# Minibinder variants against the Cry22Aa Ig-like domain-containing protein

The target was a bacterial protein annotated as a pesticidal crystal protein Cry22Aa Ig-like domain-containing protein, possibly just one domain of it. Its site comprised a face and edge of a β-sheet, together with a helical stretch at the N-terminus.

Target sequence: MNKLLQSLSALGVSATLVTPNLNADATTNTTPQIKGANDIVIKKGQDYNLLNGISAFDKEDGDLTDKIKVDGQIDTSKSGKYQIKYHVTDSDGAIKISTRYIEVK

Starting 78-residue minibinder, the first working design: SNYDDYENEVTFGKGSSKAARKLAKILMKYPYEETDKIAEEMIKVLSEDELIEVLKEMERQMGGTKFFKEILRKVLAN

This is the structural model for those sequences.
């Protein structure tokens, strides 16, 4: 606990200090992209498919849309702001998490 | 506000460590507003060395966000 506090206190105070990451190499520049996960507003009672308009692409793997996982849910009968996360993992193990808010009015 | 309180895009590249991938799973599981649950899970699942590693990576990607500042504060309180 005290070692963790001391190590992390330096991180918090010096939030701009960057330590080299020897695991970062040129292959990390080929990460998947997710499109369509922008914030939207829908009407109460409106049917909405969470995957509607959502796609994923990776330069190396191509189209990853059918690999997208969705976390979160909406209740279109209840007004509110709902957080939905879309995530995809490519064949190299690279991960993208895209987060949107859907507001039901 | 002019600043996002939360990160909309989080990326873990091919060279990411096992600790970074554990963090990714936690971030996928909980809404960002549930910072107590996220911090609790991080402390429970990650060793001290892994916590230091992932908090440095979180600072690199999202260090200016309210989300990261809350997570850091809550991890340090334990």
């Amino acid at each position: 606990m005290n070692k963790l506090l001391q190590s992390l206190s330096a991180l918090g105070v010096s939030a701009t200090l960057v330590t080299p990451n020897l695991n970062a190499d040129a292959t990390t520049n080929t990460t998947p992209q997710i499109k369509g996960a922008n914030d939207i507003v829908i009407k109460k009672g409106q049917d909405y498919n969470l995957l509607n308009g959502i796609s994923a692409f990776d330069k190396e793997d191509g189209d990853l849309t059918d690999k997208i996982k969705v976390d979160g849910q909406i209740d279109t009968s209840k007004s509110g702001k709902y957080q939905i996360k879309y995530h995809v993992t490519d064949s190299d193990g690279a991960i993208k998490i895209s987060t949107r808010y859907i507001e039901v009015k | 506000s002019n600043y996002d309180d939360y990160e909309n895009e989080v990326t873990f590249g091919k060279g990411s460590s096992k600790a970074a991938r554990k963090l990714a799973k936690i971030l996928m599981k909980y809404p960002y507003e549930e910072t107590d649950k996220i911090a609790e899970e991080m402390i429970k699942v990650l060793s001290e060395d892994e916590l230091i590693e992932v908090l440095k990576e979180m600072e690199r990607q999202m260090g200016g966000t309210k989300f990261f500042k809350e997570i850091l504060r809550k991890v340090l309180a334990n």

All structures and binding effects here were computed rather than measured, and may be mistaken.

## Design 1: Met28 to Leu

In predicted binding, Met28 to Leu was a large improvement over the working design. From the binder's first helix, methionine had rested against target His87 and Ile97. Leucine kept both and added target Lys85, while binder Tyr6 picked up target Thr99 and Tyr101. The branched side chain probably fitted the sheet more snugly, and it was carried forward.

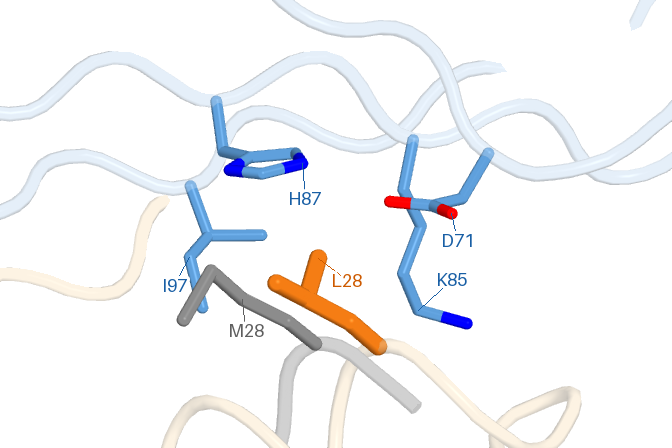
Met28 to Leu, with the old side chain gray, the new one orange, and target Asp71, Lys85, His87 and Ile97 blue. These views use one predicted model apiece and draw its polar contacts as dashes; some don't hold up in repeat predictions, and the text doesn't count them.

## Design 2: Tyr30 to Glu

Tyr30 to Glu was predicted to underperform the working design by a wide margin. This loop residue had hydrogen-bonded to target Lys85 through its backbone, and the variant could not be placed reliably. That bond alone did not explain the loss; the ring may have supported the loop.

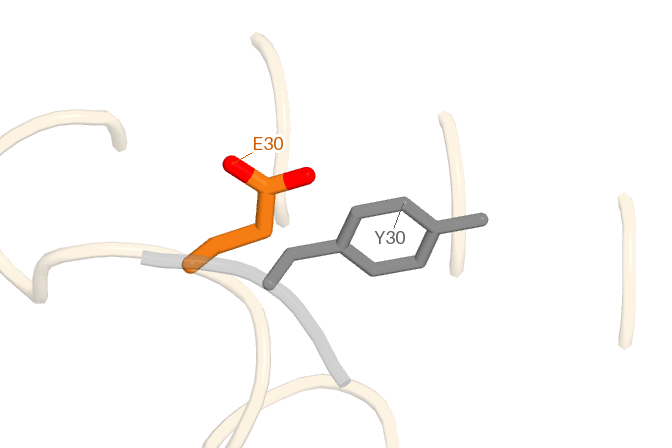
Tyr30 to Glu, with no target residue near enough to draw.

## Design 3: Glu59 to Lys

With Glu59 to Lys, modelled binding stayed about where it was. In the binder's third helix, glutamate had touched target Leu11. Lysine kept that contact, bonded to the same residue's backbone and reached target Ala15, without evident benefit. Glu59 was retained.

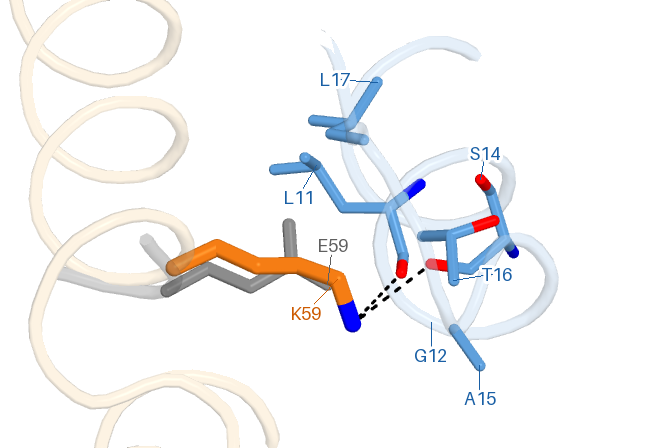
Glu59 to Lys beside target Leu11, Ser14 and Ala15.

## Design 4: Asn8 to Glu and Glu9 to Asp

The variant combining Asn8 to Glu and Glu9 to Asp lost much predicted affinity. Binder Asn8 had paired backbones with target Thr99, and binder Glu9 had hydrogen-bonded to target Ser98. No dependable binding mode emerged, and neither change could be blamed alone.

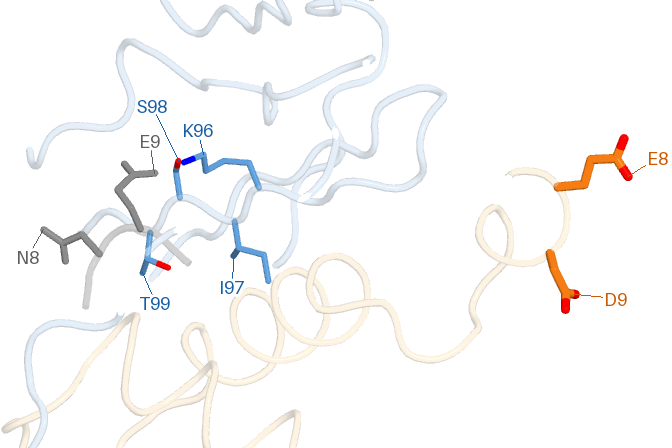
Asn8 to Glu and Glu9 to Asp, overlaid on the earlier pose beside target Lys96 through Thr99.

## Design 5: Tyr32 to Thr

Tyr32 to Thr was a large step backward in computed binding. The loop tyrosine had lain against target Lys85 and Thr99, its backbone bonded to target Gln83. The variant's placement was uncertain, perhaps because threonine was too short to cover that surface.

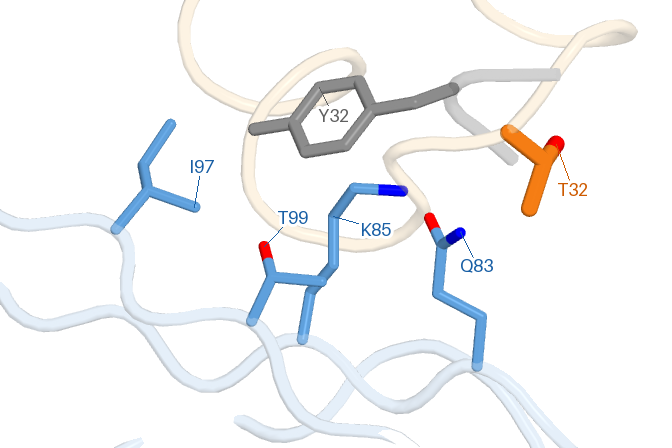
Tyr32 to Thr, overlaid on the earlier pose beside target Gln83, Lys85 and Thr99.

## Design 6: Phe12 to Asn

Phe12 to Asn fell far below the working design in the predictions. On the binder's strand, phenylalanine had both paired backbones with target Ile95 and packed against it. Asparagine gave no trustworthy complex, plausibly because a small polar group could not replace the hydrophobic ring.

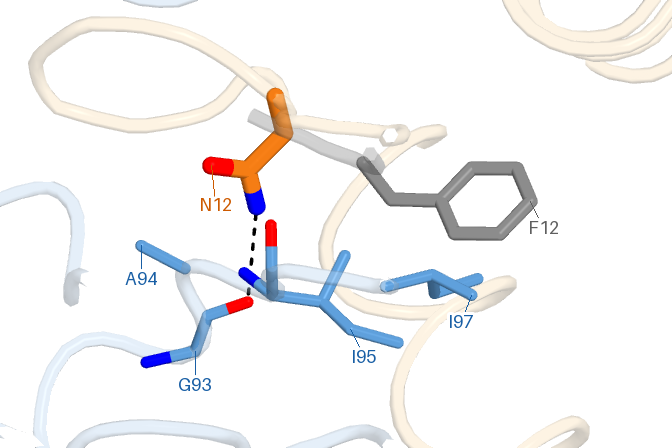
Phe12 to Asn near target Gly93, Ala94, Ile95 and Ile97.

## Design 7: Glu33 to Met

With Glu33 to Met, expected binding became much worse. The loop glutamate had hydrogen-bonded to target Gln83 and Tyr101, and the variant had no well-defined position. Methionine's weak hydrogen bonding probably suited those polar partners poorly.

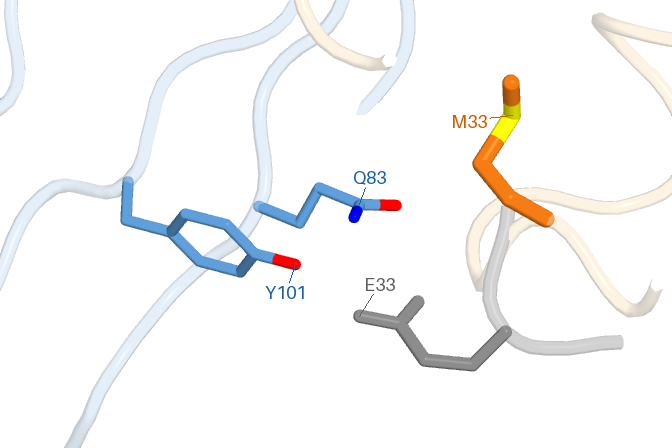
Glu33 to Met beside target Gln83 and Tyr101.

## Design 8: Tyr32 to His

The Tyr32 to His variant dropped sharply in predicted affinity. Histidine preserved the backbone bond to target Gln83 and contact with target Thr99, but no longer reached target Lys85. Binder Tyr6 also left target Thr99. The smaller, more polar ring seemed a poor cover for the lysine's hydrocarbon stem.

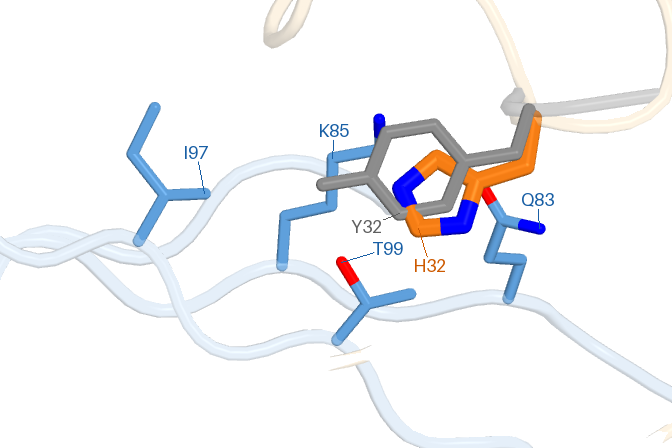
Tyr32 to His among target Gln83, Lys85, Ile97 and Thr99.

## Design 9: Val10 to Thr

In modelled binding, Val10 to Thr was a major setback. Valine had paired backbones with target Ile97, whereas the variant could not be positioned with confidence. The two side chains are similar in shape, so the added polarity was the likelier cause.

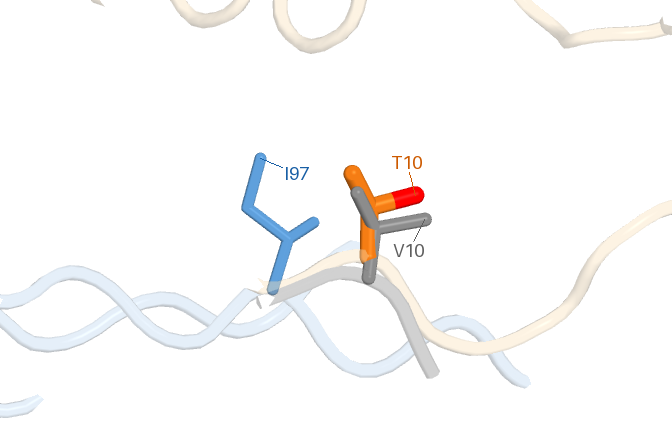
Val10 to Thr beside target Ile97.

## Design 10: Ser16 to Pro

Ser16 to Pro was predicted to outperform the working design. Serine had made no lasting target contact, while proline settled against target Gly93. Its ring may also have stiffened the loop following the binder's strand. The change joined Leu28 in the working design.

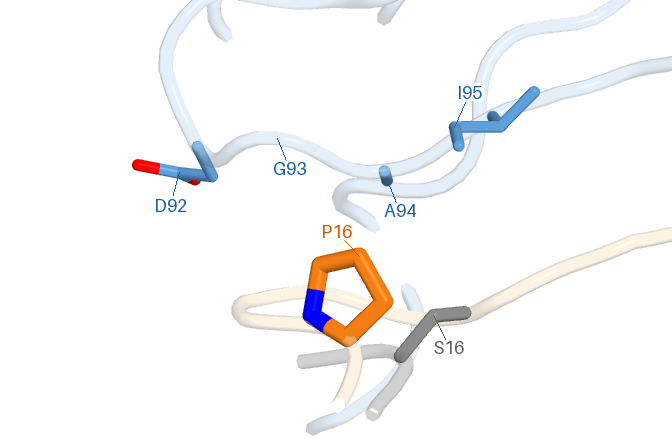
Ser16 to Pro near target Asp92, Gly93, Ala94 and Ile95.

## Design 11: Leu27 to Asp and Glu48 to Ile

With Leu27 to Asp and Glu48 to Ile, computed binding worsened greatly. Binder Leu27's backbone had bonded to target Lys85, while binder Glu48 had touched target Leu4 and bonded to its backbone. No reliable arrangement remained. Either a new charge in the first helix or a lost polar bond could have been responsible.

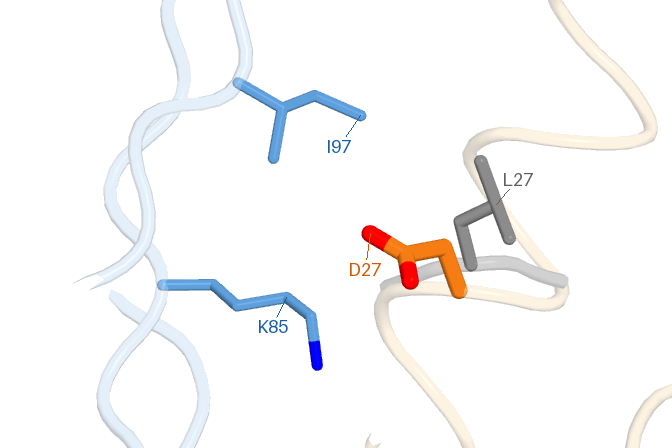
Leu27 to Asp, overlaid on the earlier pose beside target Lys85 and Ile97.

## Design 12: Tyr32 to Gln

The Tyr32 to Gln variant gave up much predicted affinity. Tyrosine had by now spanned target Gln83, Lys85 and Thr99, and glutamine left the complex poorly defined. A flexible amide apparently could not stand in for the broad ring.

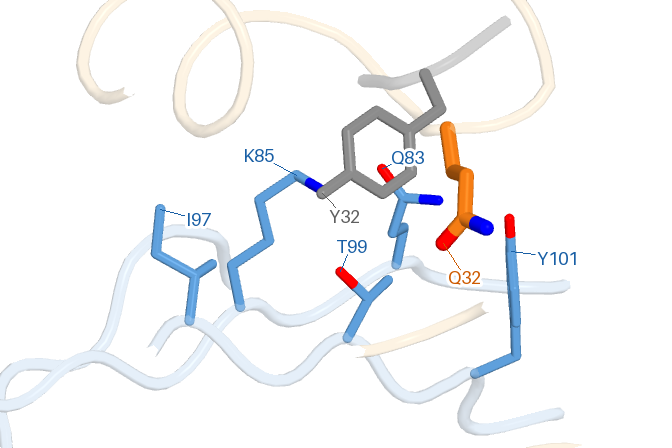
Tyr32 to Gln among target Gln83, Lys85, Thr99 and Tyr101.

## Design 13: Glu7 to Pro and Asn8 to Arg

Together, Glu7 to Pro and Asn8 to Arg improved on the working design's predicted binding. Arginine kept the backbone pairing with target Thr99, formed a salt bridge with target Asp39 and lay against target Tyr101. Proline grazed target Thr99, where glutamate had made no steady contact.

Binder Val10 gained packing against target Ile97, although binder Tyr6 lost its packing and binder Glu33 its bond to target Tyr101. Charge pairing and a stiffer loop may both have helped, and both changes were carried forward.

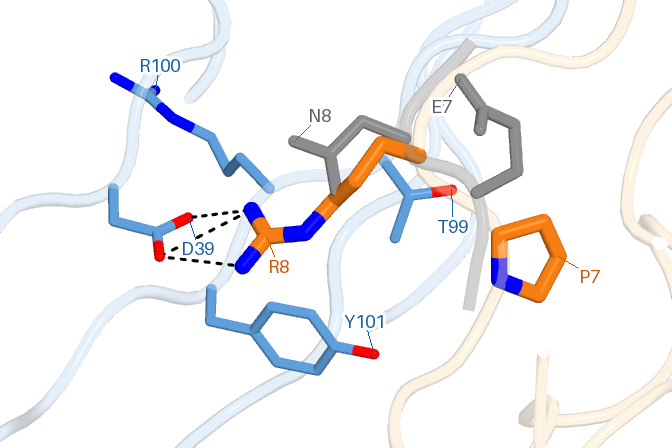
Glu7 to Pro and Asn8 to Arg near target Asp39, Thr99, Arg100 and Tyr101.

## Design 14: Glu9 to His

Glu9 to His roughly matched the working design in the predictions. Histidine kept the hydrogen bond to target Ser98 and shifted its packing from that residue to target Lys96. Negative charge therefore seemed dispensable here, though Glu9 stayed.

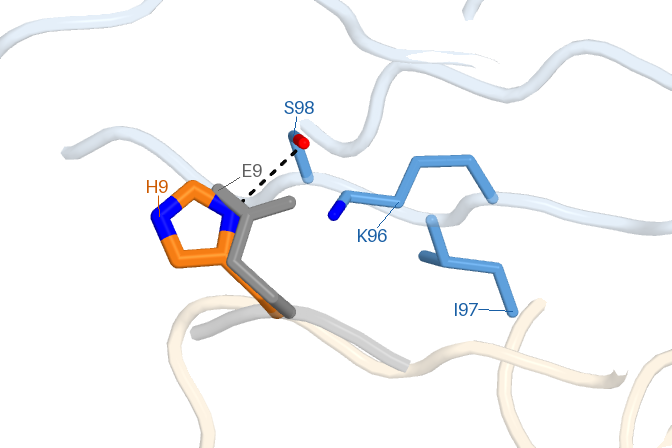
Glu9 to His beside target Lys96, Ile97 and Ser98.

## Design 15: Glu9 to Trp

With Glu9 to Trp, modelled binding got worse. Tryptophan lost the bond to target Ser98 and only brushed target Lys96 through Ser98, suggesting that bulk could not replace the polar contact. Binder Glu48 also lost its packing against target Lys3.

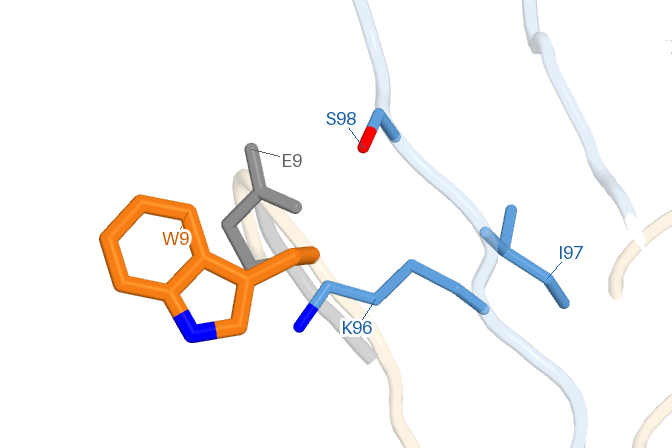
Glu9 to Trp beside target Lys96, Ile97 and Ser98.

## Design 16: Tyr32 to Ser

The Tyr32 to Ser variant suffered a large loss of computed affinity. No convincing placement replaced the one in which tyrosine covered target Gln83, Lys85 and Thr99. As with threonine, a hydroxyl without the ring appeared insufficient.

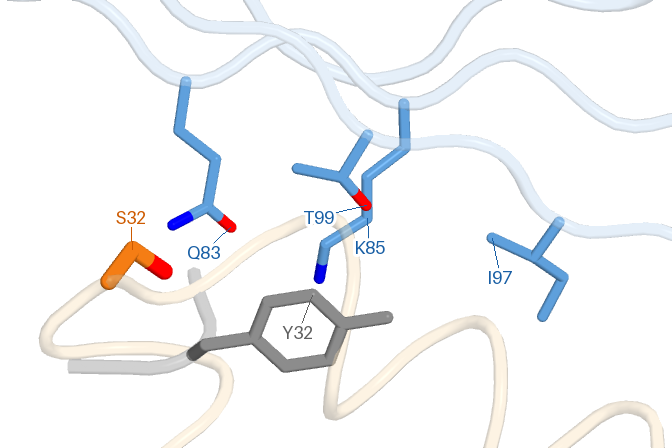
Tyr32 to Ser, overlaid on the earlier pose beside target Gln83, Lys85 and Thr99.

## Design 17: Pro7 to Asn and Glu9 to Thr

Pro7 to Asn with Glu9 to Thr was a long step backward in predicted binding. Asparagine lost proline's light touch on target Thr99, and threonine met target Ser98 without the hydrogen bond. Binder Val10 stopped packing against target Ile97, though binder Glu33 regained target Tyr101. The two changes' effects could not be separated.

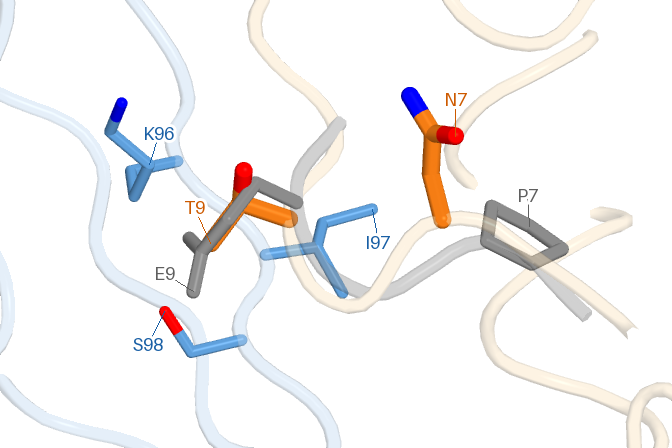
Pro7 to Asn and Glu9 to Thr, with target Lys96, Ile97 and Ser98.

## Design 18: Pro7 to Asp

Pro7 to Asp was predicted to trail the working design badly. Aspartate made no steady target contact, and binder Val10 again lost its packing against target Ile97, even as binder Tyr6 and Glu33 recovered target Tyr101. Since proline had only grazed target Thr99, its value probably lay in shaping the backbone entering the strand.

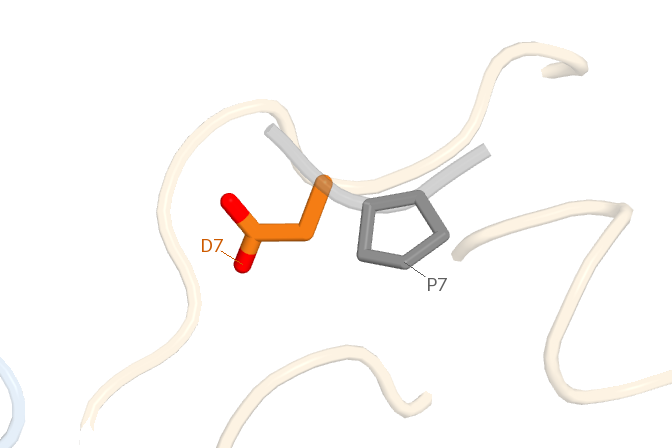
Pro7 to Asp, with no target residue near enough to draw.

## Design 19: Leu28 to Asp

The Leu28 to Asp variant lost a great deal of expected affinity. Aspartate traded packing against target Lys85, His87 and Ile97 for a salt bridge with target Lys69 and hydrogen bonds to target His87 and Thr89. The binder's Lys14 to Pro16 loop left target Asp92 and Gly93, while new contacts formed with target Thr31 and Ile95. The polar bonds apparently did not repay the lost hydrophobic fit.

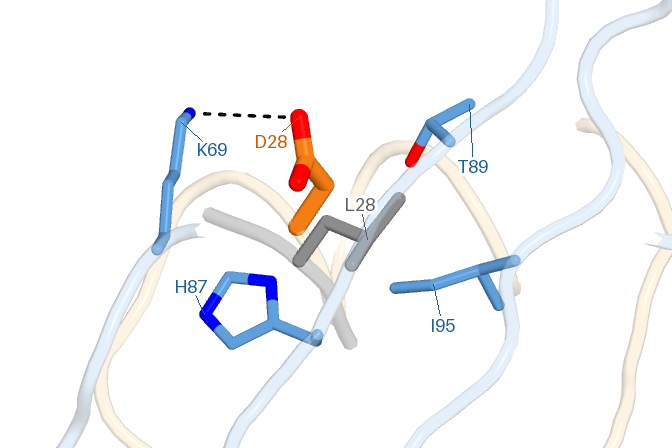
Leu28 to Asp, with the old binder overlaid on the new pose beside target Lys69, His87, Thr89 and Ile95.

## The resulting design

Design 13 was the best overall, with predicted binding far better than the start. It carried Glu7 to Pro, Asn8 to Arg, Ser16 to Pro and Met28 to Leu.

Final sequence: SNYDDYPREVTFGKGPSKAARKLAKILLKYPYEETDKIAEEMIKVLSEDELIEVLKEMERQMGGTKFFKEILRKVLAN

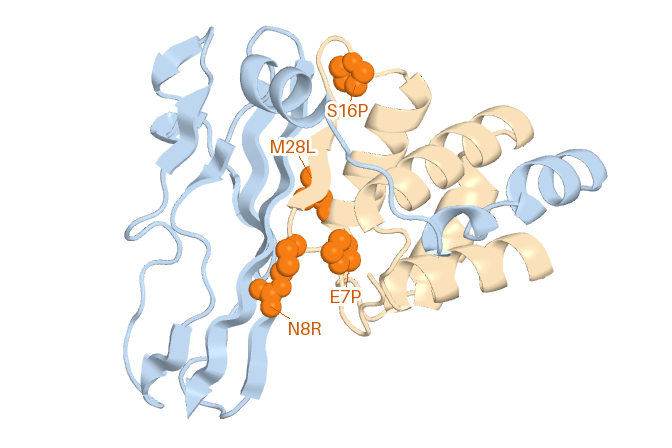
The whole final complex, with the target pale blue, the binder pale orange and side chains differing from the start as orange spheres.

## What this target wants from a binder

The predictions favored a strand running along the target's sheet edge, with binder Arg8, Val10 and Phe12 pairing backbones with target Thr99, Ile97 and Ile95. They preferred hydrophobic side chains at binder positions 10 and 12, and at position 9 a partner able to hydrogen-bond to target Ser98, such as glutamate or histidine. Prolines at binder positions 7 and 16 suited the flanking loops. Binder Arg8 reached target Asp39, though its own contribution was never isolated.

Across the sheet face, the models favored leucine at binder position 28, tyrosines at 30 and 32, and a hydrogen-bonding glutamate at 33. At the target's N-terminal helix, binder Leu51, Ile52, Leu55, Leu72 and Leu76 covered a leucine-rich surface, but none was varied. Nearby binder position 59 accepted either charge.

The predictions argued against acidic residues at binder positions 7, 28 and 30, polar replacements at 10 and 12, tryptophan at 9, methionine at 33, and every smaller side chain tried at 32. Added polar bonds did not by themselves improve predicted binding, least of all where they displaced hydrophobic packing.